The target is an SMI1/KNR4 family protein from Commensalibacter communis.

Target sequence: MDEQDFIQKLEQYSALLTQHNAEVIGCTKEQIRELEAFHKIQLPTFYKIYLRYFGVTAGTLFLGSDAYYDCLIGSDNITQGFIELLHENNITPPDHLFAILLHQGYAGEFFITKPYMDDPIIYNYCEGRNIQEDSLFSKNILRLFQEHIDYWKKGIIKAL

Starting antibody Fv, numbered sequentially along each chain: VH: QVQLKESGPDLVQPSQTLSLTCTVSGFSFTGRPDHWVRQPPGKGLEWVGTLYYNGKTVYNSALKSRLSISRDTSKNQVFLKLSSLETEDTAMYYCTRGKGRGGSSGPMGYWGQGTSVTVSS VL: DIQMTQTTSSLSASLGDRVTFSCRASQDIINFLNWYQQKPDGTVKLLIFYASNSLSGVPSRFSGSGSGTDYSLTIANLEQEDFATYFCQQSFSSPSTFGSGTKLEIK

A model of the two together, with the target as the first chain:
Amino acid sequence: MDEQDFIQKLEQYSALLTQHNAEVIGCTKEQIRELEAFHKIQLPTFYKIYLRYFGVTAGTLFLGSDAYYDCLIGSDNITQGFIELLHENNITPPDHLFAILLHQGYAGEFFITKPYMDDPIIYNYCEGRNIQEDSLFSKNILRLFQEHIDYWKKGIIKAL
Amino acid sequence: QVQLKESGPDLVQPSQTLSLTCTVSGFSFTGRPDHWVRQPPGKGLEWVGTLYYNGKTVYNSALKSRLSISRDTSKNQVFLKLSSLETEDTAMYYCTRGKGRGGSSGPMGYWGQGTSVTVSS
Amino acid sequence: DIQMTQTTSSLSASLGDRVTFSCRASQDIINFLNWYQQKPDGTVKLLIFYASNSLSGVPSRFSGSGSGTDYSLTIANLEQEDFATYFCQQSFSSPSTFGSGTKLEIK
Repeated sequence: MDEQDFIQKLEQYSALLTQHNAEVIGCTKEQIRELEAFHKIQLPTFYKIYLRYFGVTAGTLFLGSDAYYDCLIGSDNITQGFIELLHENNITPPDHLFAILLHQGYAGEFFITKPYMDDPIIYNYCEGRNIQEDSLFSKNILRLFQEHIDYWKKGIIKAL
Repeated sequence: QVQLKESGPDLVQPSQTLSLTCTVSGFSFTGRPDHWVRQPPGKGLEWVGTLYYNGKTVYNSALKSRLSISRDTSKNQVFLKLSSLETEDTAMYYCTRGKGRGGSSGPMGYWGQGTSVTVSS
Repeated sequence: DIQMTQTTSSLSASLGDRVTFSCRASQDIINFLNWYQQKPDGTVKLLIFYASNSLSGVPSRFSGSGSGTDYSLTIANLEQEDFATYFCQQSFSSPSTFGSGTKLEIK
């Protein structure tokens, strides 16, 4: 998926959320720069684009999980929480791990940071299992948007 | 080895303030929420309140006006204060620590042994 | 608030038996369902999270299942230490709520 196709998908989802009165706030360029400086990394292009649309809050997206900016930075960030989860399970954390989501302290999704990445491979882990390769970030995040919409249509989540 | 240990008085009088301490050890990551849960005799578990990593508290609405939960990170201690005690506050009190970060609710992964509190004249 | 219902207050079983505990949520909680064991001395432990995942160190004879609104905990080949009270808890939305518990007694 090229960058312009990805942006179009993000804009469609953002429009759907705001049409249904969801609060949608993306990260500023300064917040993304602070995040890269804090972790001493270069974030993938597609992840930074995503953060500019949904990085601070996006309605009920990720209900029950930690994925937004306030959880990505600071001494108690979710990358540190995920590293501790792996250690508790006698798994050596991969070098350069960056967690994008930590679900209730037993599951998470991450990528391995490298300079000049566009669309990273996502890995997932759930306690009691092994780390598994999933899909590219762009495909992973769009699937999560669709799950959010589906749960709302089914009445499981009462609002977007 | 992770441990949580509750301590405090086992007998208190109505109208007094209950003060409980939870001493926590064996954790290197401090971003987890701490909870207090109680169980009245012969009844189920009742959530009392939560203290998140950033100091935010969320309390059971029935107890909110009488309740204070706080932390001393230098001593690895979590505190419960419940004022204006009533006999209905008689229960086993547990401190627990979440498996999740302070930004989300989740399973209560770690439990103390509990401490029994009787409110009686 | 989401209500968690455990309609059976007690079960009787013998060593070596298989028992199943039931838990029902007042709405779909999409597997955000946890199981706890409370021993007679009051000790509480998390056993199962996300409906079917066992915490590290939990014996393999414990298993969780279910989806939507209906969930179960099964213990195969009951041992002496398994006679306890079992609580379910939803962690889908705040406030997180517990079922009333089911006590497993020796027959």

Nothing here has been measured; every structure and every effect on binding is a computed prediction.

Round 1. What does heavy-chain p.Gly31Asn + light-chain p.Phe49Lys do to affinity for the target?

Prediction: It lowers it sharply, and the variant cannot be placed reliably on the target. In the starting design, heavy-chain Gly31 in CDR-H1 only grazes target Asp76, while light-chain Phe49, a framework residue, rests against target Tyr106 and Glu127. Lysine might seem a good partner for that glutamate, but it gives up a ring that covers the tyrosine. Asparagine may also restrict a loop that needs glycine's flexibility. Either could be responsible, and the starting design stays.

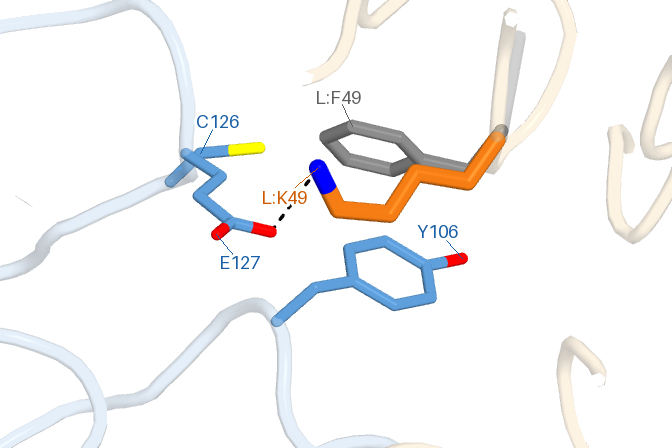
Light-chain p.Phe49Lys beside target Tyr106, Cys126 and Glu127, with the old side chain gray, the new one orange and target residues blue, as in all close-ups. Dashes in these pictures mark polar contacts in a single prediction; the text follows the consensus of the predictions, so the two can differ.

Round 2. How would heavy-chain p.Ser104His + light-chain p.Gln27Leu change the binder's engagement with the target?

Prediction: It weakens engagement. In CDR-H3, histidine turns the serine's glancing contact into packing against target Gly64 and Ser65, with a hydrogen bond to the Ser65 backbone. In CDR-L1, leucine loses the glutamine's faint contact with target Ile156 and Lys158. Elsewhere, light-chain Phe32 meets target Gln104, but heavy-chain Phe29 loses its backbone hydrogen bond to target Glu84. The local gains apparently do not cover the costs, and neither replacement is kept.

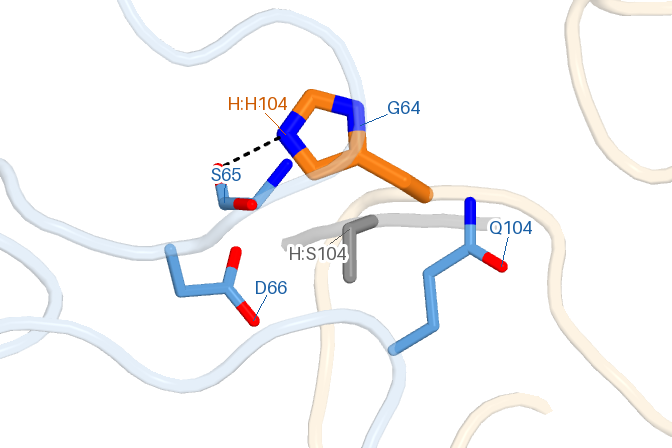
Heavy-chain p.Ser104His with target Gly64, Ser65, Asp66 and Gln104.

Round 3. If the binder carried heavy-chain p.Gly31Lys + light-chain p.Ser56Lys, would its binding get stronger?

Prediction: No, it would weaken greatly. Heavy-chain Lys31 lies against target Asp76, and light-chain Lys56 in CDR-L2 skims target Glu88, Asn89 and Asn90, where serine skimmed Asn89 and Glu127. Neither lysine forms a salt bridge, despite the nearby acids. Light-chain Phe32 gains contact with target Gln104, and heavy-chain Phe29 leaves target Gln80. These small shifts do not explain so large a drop, though a need for glycine at heavy-chain 31 would fit both this round and the first. The starting design stands.

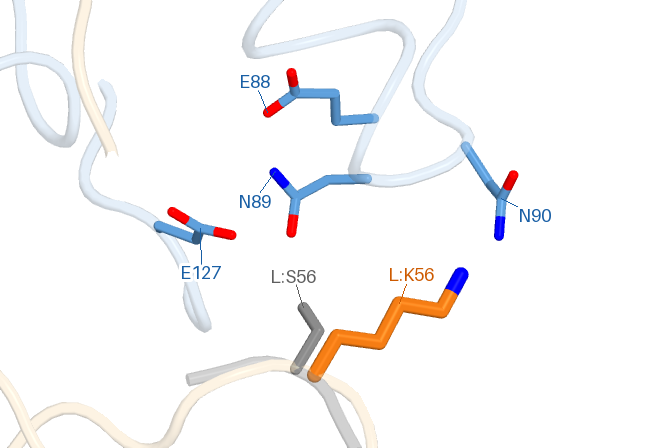
Light-chain p.Ser56Lys with target Glu88, Asn89, Asn90 and Glu127.

Round 4. If I introduce heavy-chain p.Arg101His, does binding go down?

Prediction: No, it goes up substantially. This CDR-H3 arginine lies along target Asp76, Asn77 and Ile78 and hydrogen-bonds to the Asp76 backbone, without a salt bridge. Histidine keeps that bond, nestles against target Ile78, Gly81 and Leu102, and adds a backbone-to-backbone hydrogen bond with target Gly105. Heavy-chain Ser104 also gains a bond to the target Gly64 backbone.

A compact ring that can still hydrogen-bond seems to suit this partly hydrophobic spot better than a long charged chain. The gain comes even though heavy-chain Ser28 and Phe29 lose their bonds to target Glu84, and heavy-chain Lys99 leaves target Gly105. This becomes the best design so far.

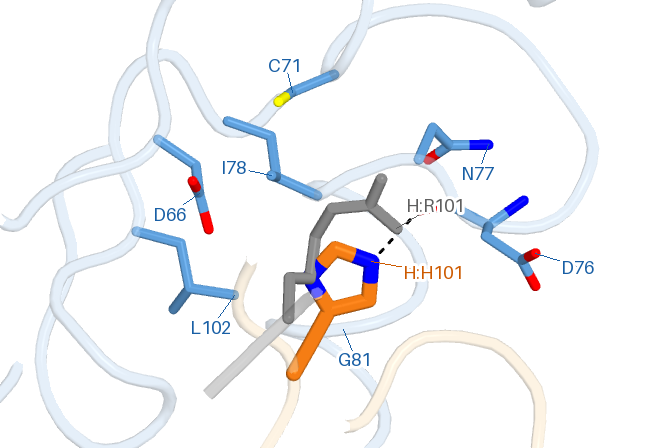
Heavy-chain p.Arg101His among target Asp66, Cys71, Asp76, Asn77, Ile78, Gly81 and Leu102.

Round 5. Is heavy-chain p.His101Arg + light-chain p.Ile30Val likely to strengthen binding?

Prediction: No, it probably weakens it a great deal. The restored arginine bonds to the target Asp76 backbone and touches Cys71, but lacks histidine's contacts with Ile78, Gly81, Leu102 and Gly105. Heavy-chain Thr30 also loses its bond to target Asp76. In CDR-L1, valine meets target Tyr151 and Ile156 just as isoleucine does. Given round 4, the arginine is the likelier cause, and the His101 design is retained.

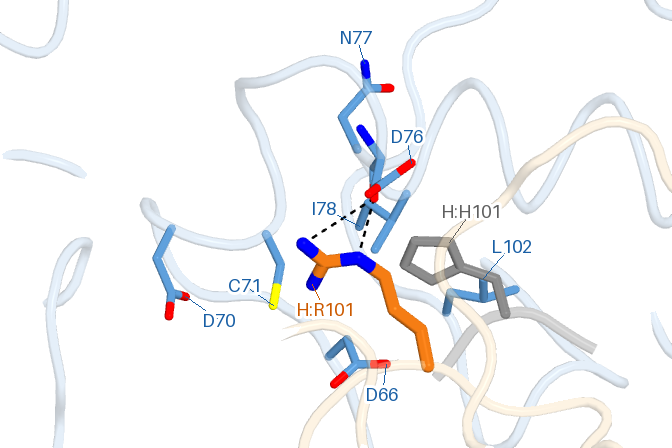
Heavy-chain p.His101Arg among target Asp66, Asp70, Cys71, Asp76, Asn77, Ile78 and Leu102.

Round 6. What does light-chain p.Ser91Gly + p.Phe92Ile do to affinity?

Prediction: It lowers it steeply, leaving no trustworthy model of the complex. In CDR-L3, Ser91 hydrogen-bonds to target Gln104 through both backbone and side chain, and Phe92 leans on target Ile156. Glycine removes the hydroxyl and may loosen the loop, while isoleucine trades a flat ring for a branched shape. Their effects cannot be separated, and both are dropped.

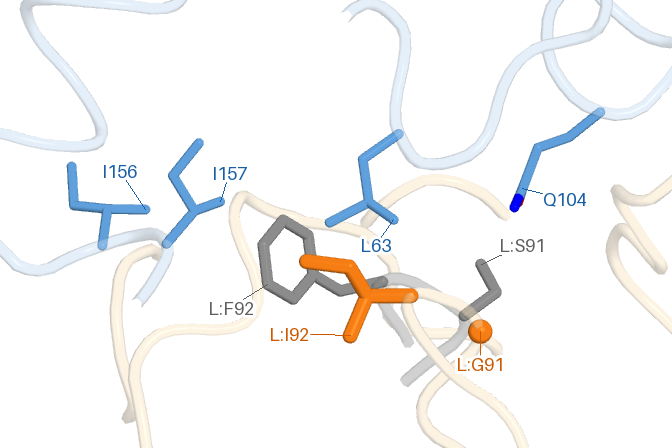
Light-chain p.Ser91Gly + p.Phe92Ile with target Leu63, Gln104, Ile156 and Ile157.

Round 7. How would heavy-chain p.Thr30Arg + p.His101Tyr change engagement with the target?

Prediction: It weakens engagement. Arg30 only brushes target Asp76, to which threonine hydrogen-bonds. Tyr101 keeps contact with target Gly81 and Leu102 and bonds to Glu84, but gives up Ile78 and the bonds to the Asp76 and Gly105 backbones. Heavy-chain Gly100, Ser104 and Tyr110 gain bonds to target Gln104, Asp66 and Glu88, respectively, while bonds to the target Gly64 and Glu127 backbones disappear. The larger ring may seat the loop differently, although the loss of Thr30 could matter too. The best design so far is unchanged.

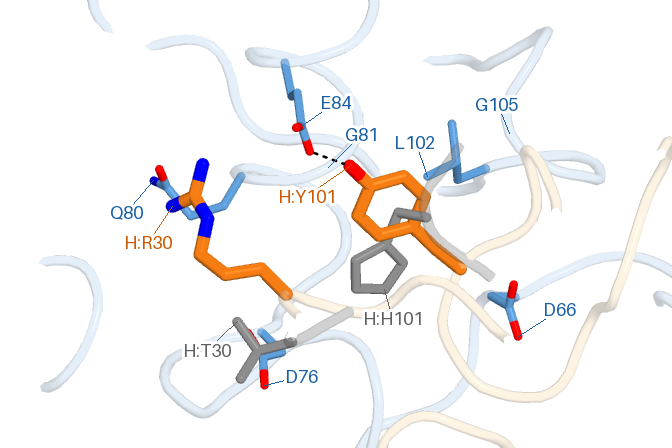
Heavy-chain p.Thr30Arg + p.His101Tyr with target Asp66, Asp76, Gln80, Gly81, Glu84, Leu102 and Gly105.

Round 8. If the binder carried heavy-chain p.Gly106Tyr + light-chain p.Ile30Ser, would it bind more strongly?

Prediction: No, it would bind much more weakly, with no dependable docked arrangement. Heavy-chain Gly106 sits at the edge of target Gln104, where a tyrosine may crowd CDR-H3. Light-chain Ile30 covers target Tyr151 and Ile156, a hydrophobic patch that small, polar serine would probably cover poorly. Both explanations are plausible, and neither replacement is kept.

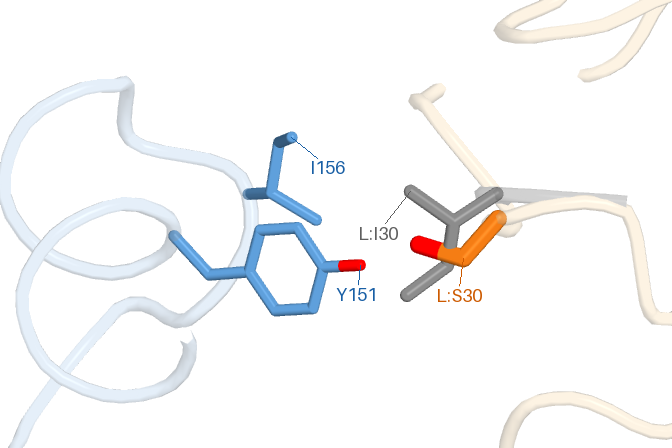
Light-chain p.Ile30Ser, laid onto the earlier design's pose, with target Tyr151 and Ile156.

Round 9. If I introduce heavy-chain p.Ser105Arg + light-chain p.Asn53Phe, does binding go down?

Prediction: Yes, it drops a long way. Heavy-chain Arg105 loses the serine's backbone bond to target Gln104 and makes only passing contact with Leu63, Gly64 and Gln104. In CDR-L2, phenylalanine touches target Cys126 but cannot reproduce the asparagine's hydrogen bonds to Arg129 and the Glu127 backbone. Heavy-chain Ser104 also lets go of target Gly64. The lost hydrogen bonds seem to outweigh the new packing, including that of light-chain Phe32 against target Gln104. The pair is set aside.

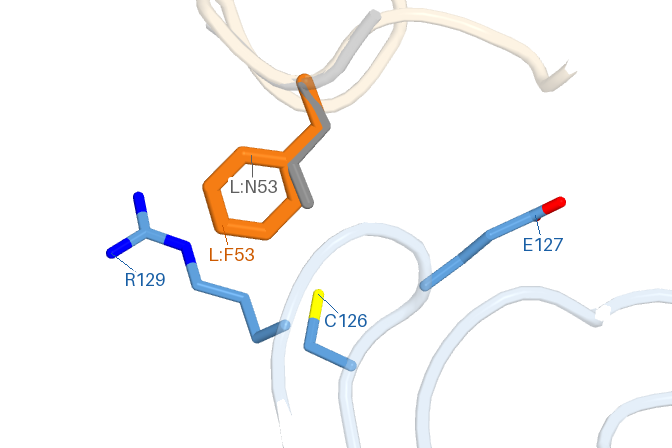
Light-chain p.Asn53Phe with target Cys126, Glu127 and Arg129.

Round 10. Is heavy-chain p.Ser104Asp + light-chain p.Ser91Asp likely to strengthen binding?

Prediction: No, it probably weakens it severely, and the binder's position becomes uncertain. The heavy-chain serine bonds to the target Gly64 backbone, and the light-chain serine to target Gln104. Aspartate cannot donate a side-chain hydrogen bond as serine can, and at heavy-chain 104 it brings negative charge near target Asp66. Either change could be costly, so both serines stay.

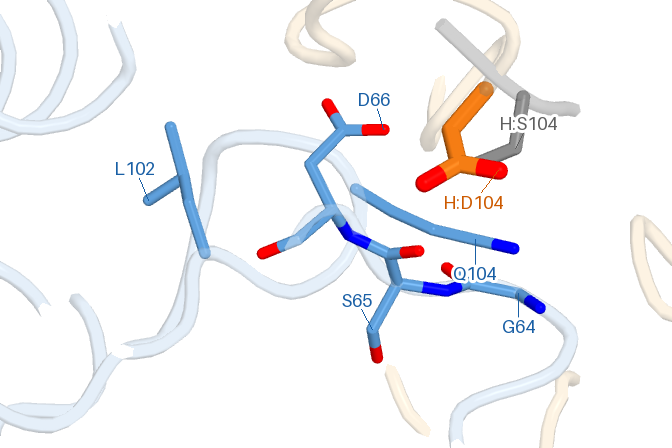
Heavy-chain p.Ser104Asp with target Gly64, Ser65, Asp66, Leu102 and Gln104.

Round 11. What does heavy-chain p.His101Asn do to affinity?

Prediction: It lowers it greatly. Asparagine only skims target Ile78, Gly81, Leu102 and their neighbors, and the bonds to the Asp76 and Gly105 backbones vanish. Further along the loop, heavy-chain Ser104 and Ser105 lose their hold on target Gly64 and Gln104, although heavy-chain Tyr110 gains a bond to target Glu88. This lone replacement suggests that polarity is not enough: histidine's ring probably fills the site and steadies the loop. His101 stays.

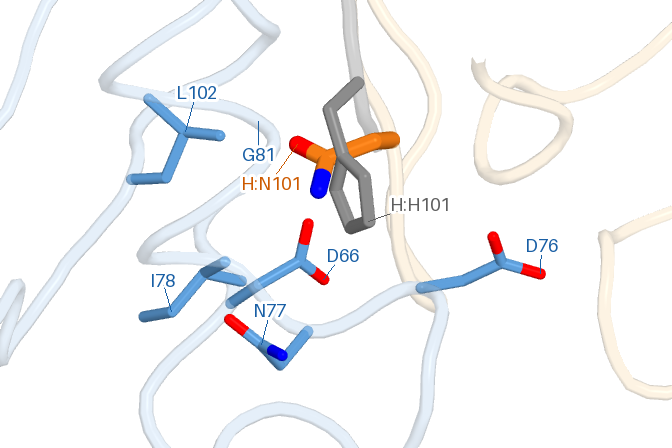
Heavy-chain p.His101Asn among target Asp66, Asp76, Asn77, Ile78, Gly81 and Leu102.

Round 12. How would heavy-chain p.Pro107Tyr change engagement with the target?

Prediction: It weakens engagement severely. Tyrosine keeps the proline's contact with target Tyr106 and adds a hydrogen bond to Glu127. However, heavy-chain His101 loses its backbone bond with target Gly105, and heavy-chain Ser104 comes away from target Gly64. Proline probably holds CDR-H3 in a shape that is worth more than the added bond, and it is retained.

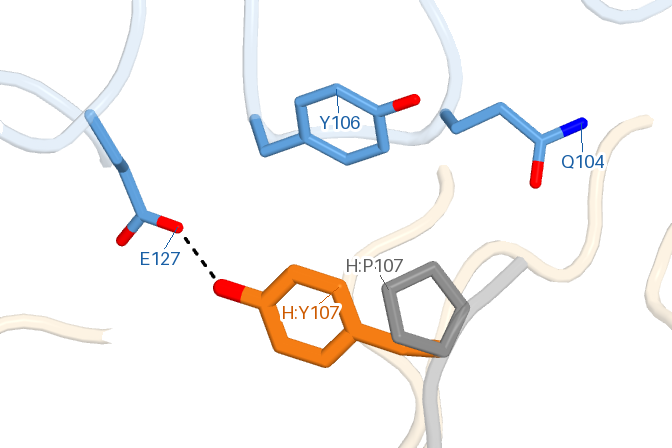
Heavy-chain p.Pro107Tyr with target Gln104, Tyr106 and Glu127.

Round 13. If the binder carried heavy-chain p.Ser104Thr + p.Ser105Pro, would its binding get stronger?

Prediction: Yes, it would get stronger. Threonine keeps the bond to the target Gly64 backbone and extends its packing to Ser65. Proline preserves the backbone bond to target Gln104, and light-chain Phe92 gains contact with target Leu63. The extra methyl group may improve the fit, and proline may stiffen the loop in its bound shape, but neither is tested alone. Both are carried into the new best design so far.

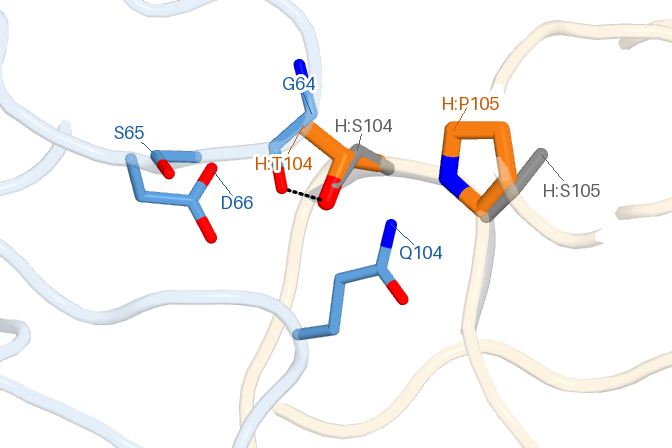
Heavy-chain p.Ser104Thr + p.Ser105Pro with target Gly64, Ser65, Asp66 and Gln104.

Round 14. If I introduce heavy-chain p.Gly103Ser + light-chain p.Phe32Gly, does binding go down?

Prediction: No, it goes up. In CDR-H3, serine keeps the glycine's backbone bond to target Asp66 and adds one from its side chain, while heavy-chain His101 settles against target Asp76. In CDR-L1, glycine gives up the phenylalanine's contact with target His103, and light-chain Ser91 loses its side-chain bond to target Gln104. The hydroxyl facing Asp66 is a plausible source of the gain, but whether removing the ring helps or is merely tolerated is unresolved. Both replacements are kept.

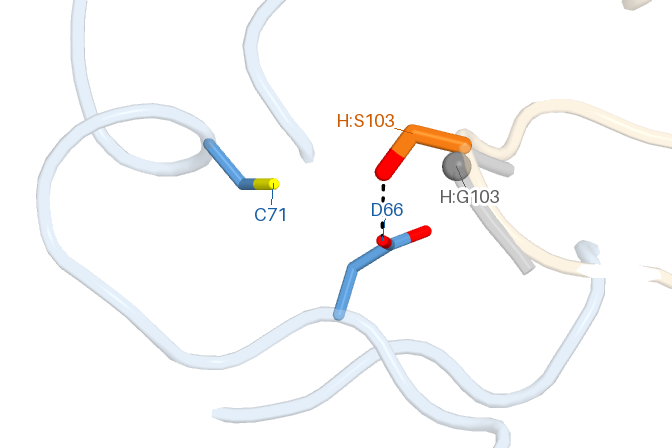
Heavy-chain p.Gly103Ser with target Asp66 and Cys71.

The best design overall carries heavy-chain p.Arg101His + p.Gly103Ser + p.Ser104Thr + p.Ser105Pro and light-chain p.Phe32Gly. It has a confidently modelled interface and is predicted to bind far better than the starting design.

Final sequence: VH: QVQLKESGPDLVQPSQTLSLTCTVSGFSFTGRPDHWVRQPPGKGLEWVGTLYYNGKTVYNSALKSRLSISRDTSKNQVFLKLSSLETEDTAMYYCTRGKGHGSTPGPMGYWGQGTSVTVSS VL: DIQMTQTTSSLSASLGDRVTFSCRASQDIINGLNWYQQKPDGTVKLLIFYASNSLSGVPSRFSGSGSGTDYSLTIANLEQEDFATYFCQQSFSSPSTFGSGTKLEIK

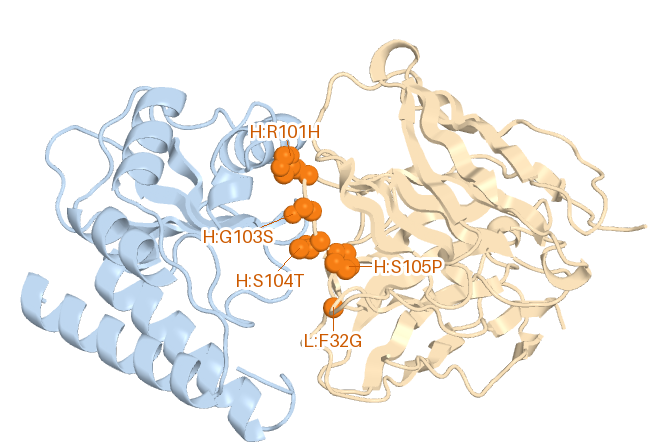
The whole final complex, with the target pale blue, the binder pale orange and side chains that differ from the start as orange spheres.

Against this target, the predictions favor a closely fitted CDR-H3. The clearest preferences are histidine at heavy-chain 101, against target Ile78, Gly81 and Leu102, and proline at heavy-chain 107, against target Tyr106. Small hydroxyl-bearing residues at heavy-chain 103 and 104 suit target Asp66 and the Gly64 backbone, and proline at 105 keeps the backbone bond to target Gln104.

Around that loop, the favored design keeps aromatic light-chain Phe49 and Tyr50 on target Tyr106, and hydrophobic light-chain Ile30 and Phe92 on the patch around target Ile156. Neutral polar residues supply hydrogen bonds: heavy-chain Thr30 to target Asp76, light-chain Asn53 to the target Glu127 backbone, and light-chain Ser91, through its backbone, to target Gln104. Heavy-chain Arg32 forms salt bridges with target Glu84 and Glu88, as heavy-chain Lys99 does with target Glu127, though neither is varied here.

The predictions disfavor arginine or asparagine at heavy-chain 101 and tyrosine at 107. On the weaker evidence of paired replacements, they also argue against tyrosine at heavy-chain 101, replacing heavy-chain Gly31 or Gly106, putting aspartate in place of the interface serines, and adding positive charges simply because target acids are nearby.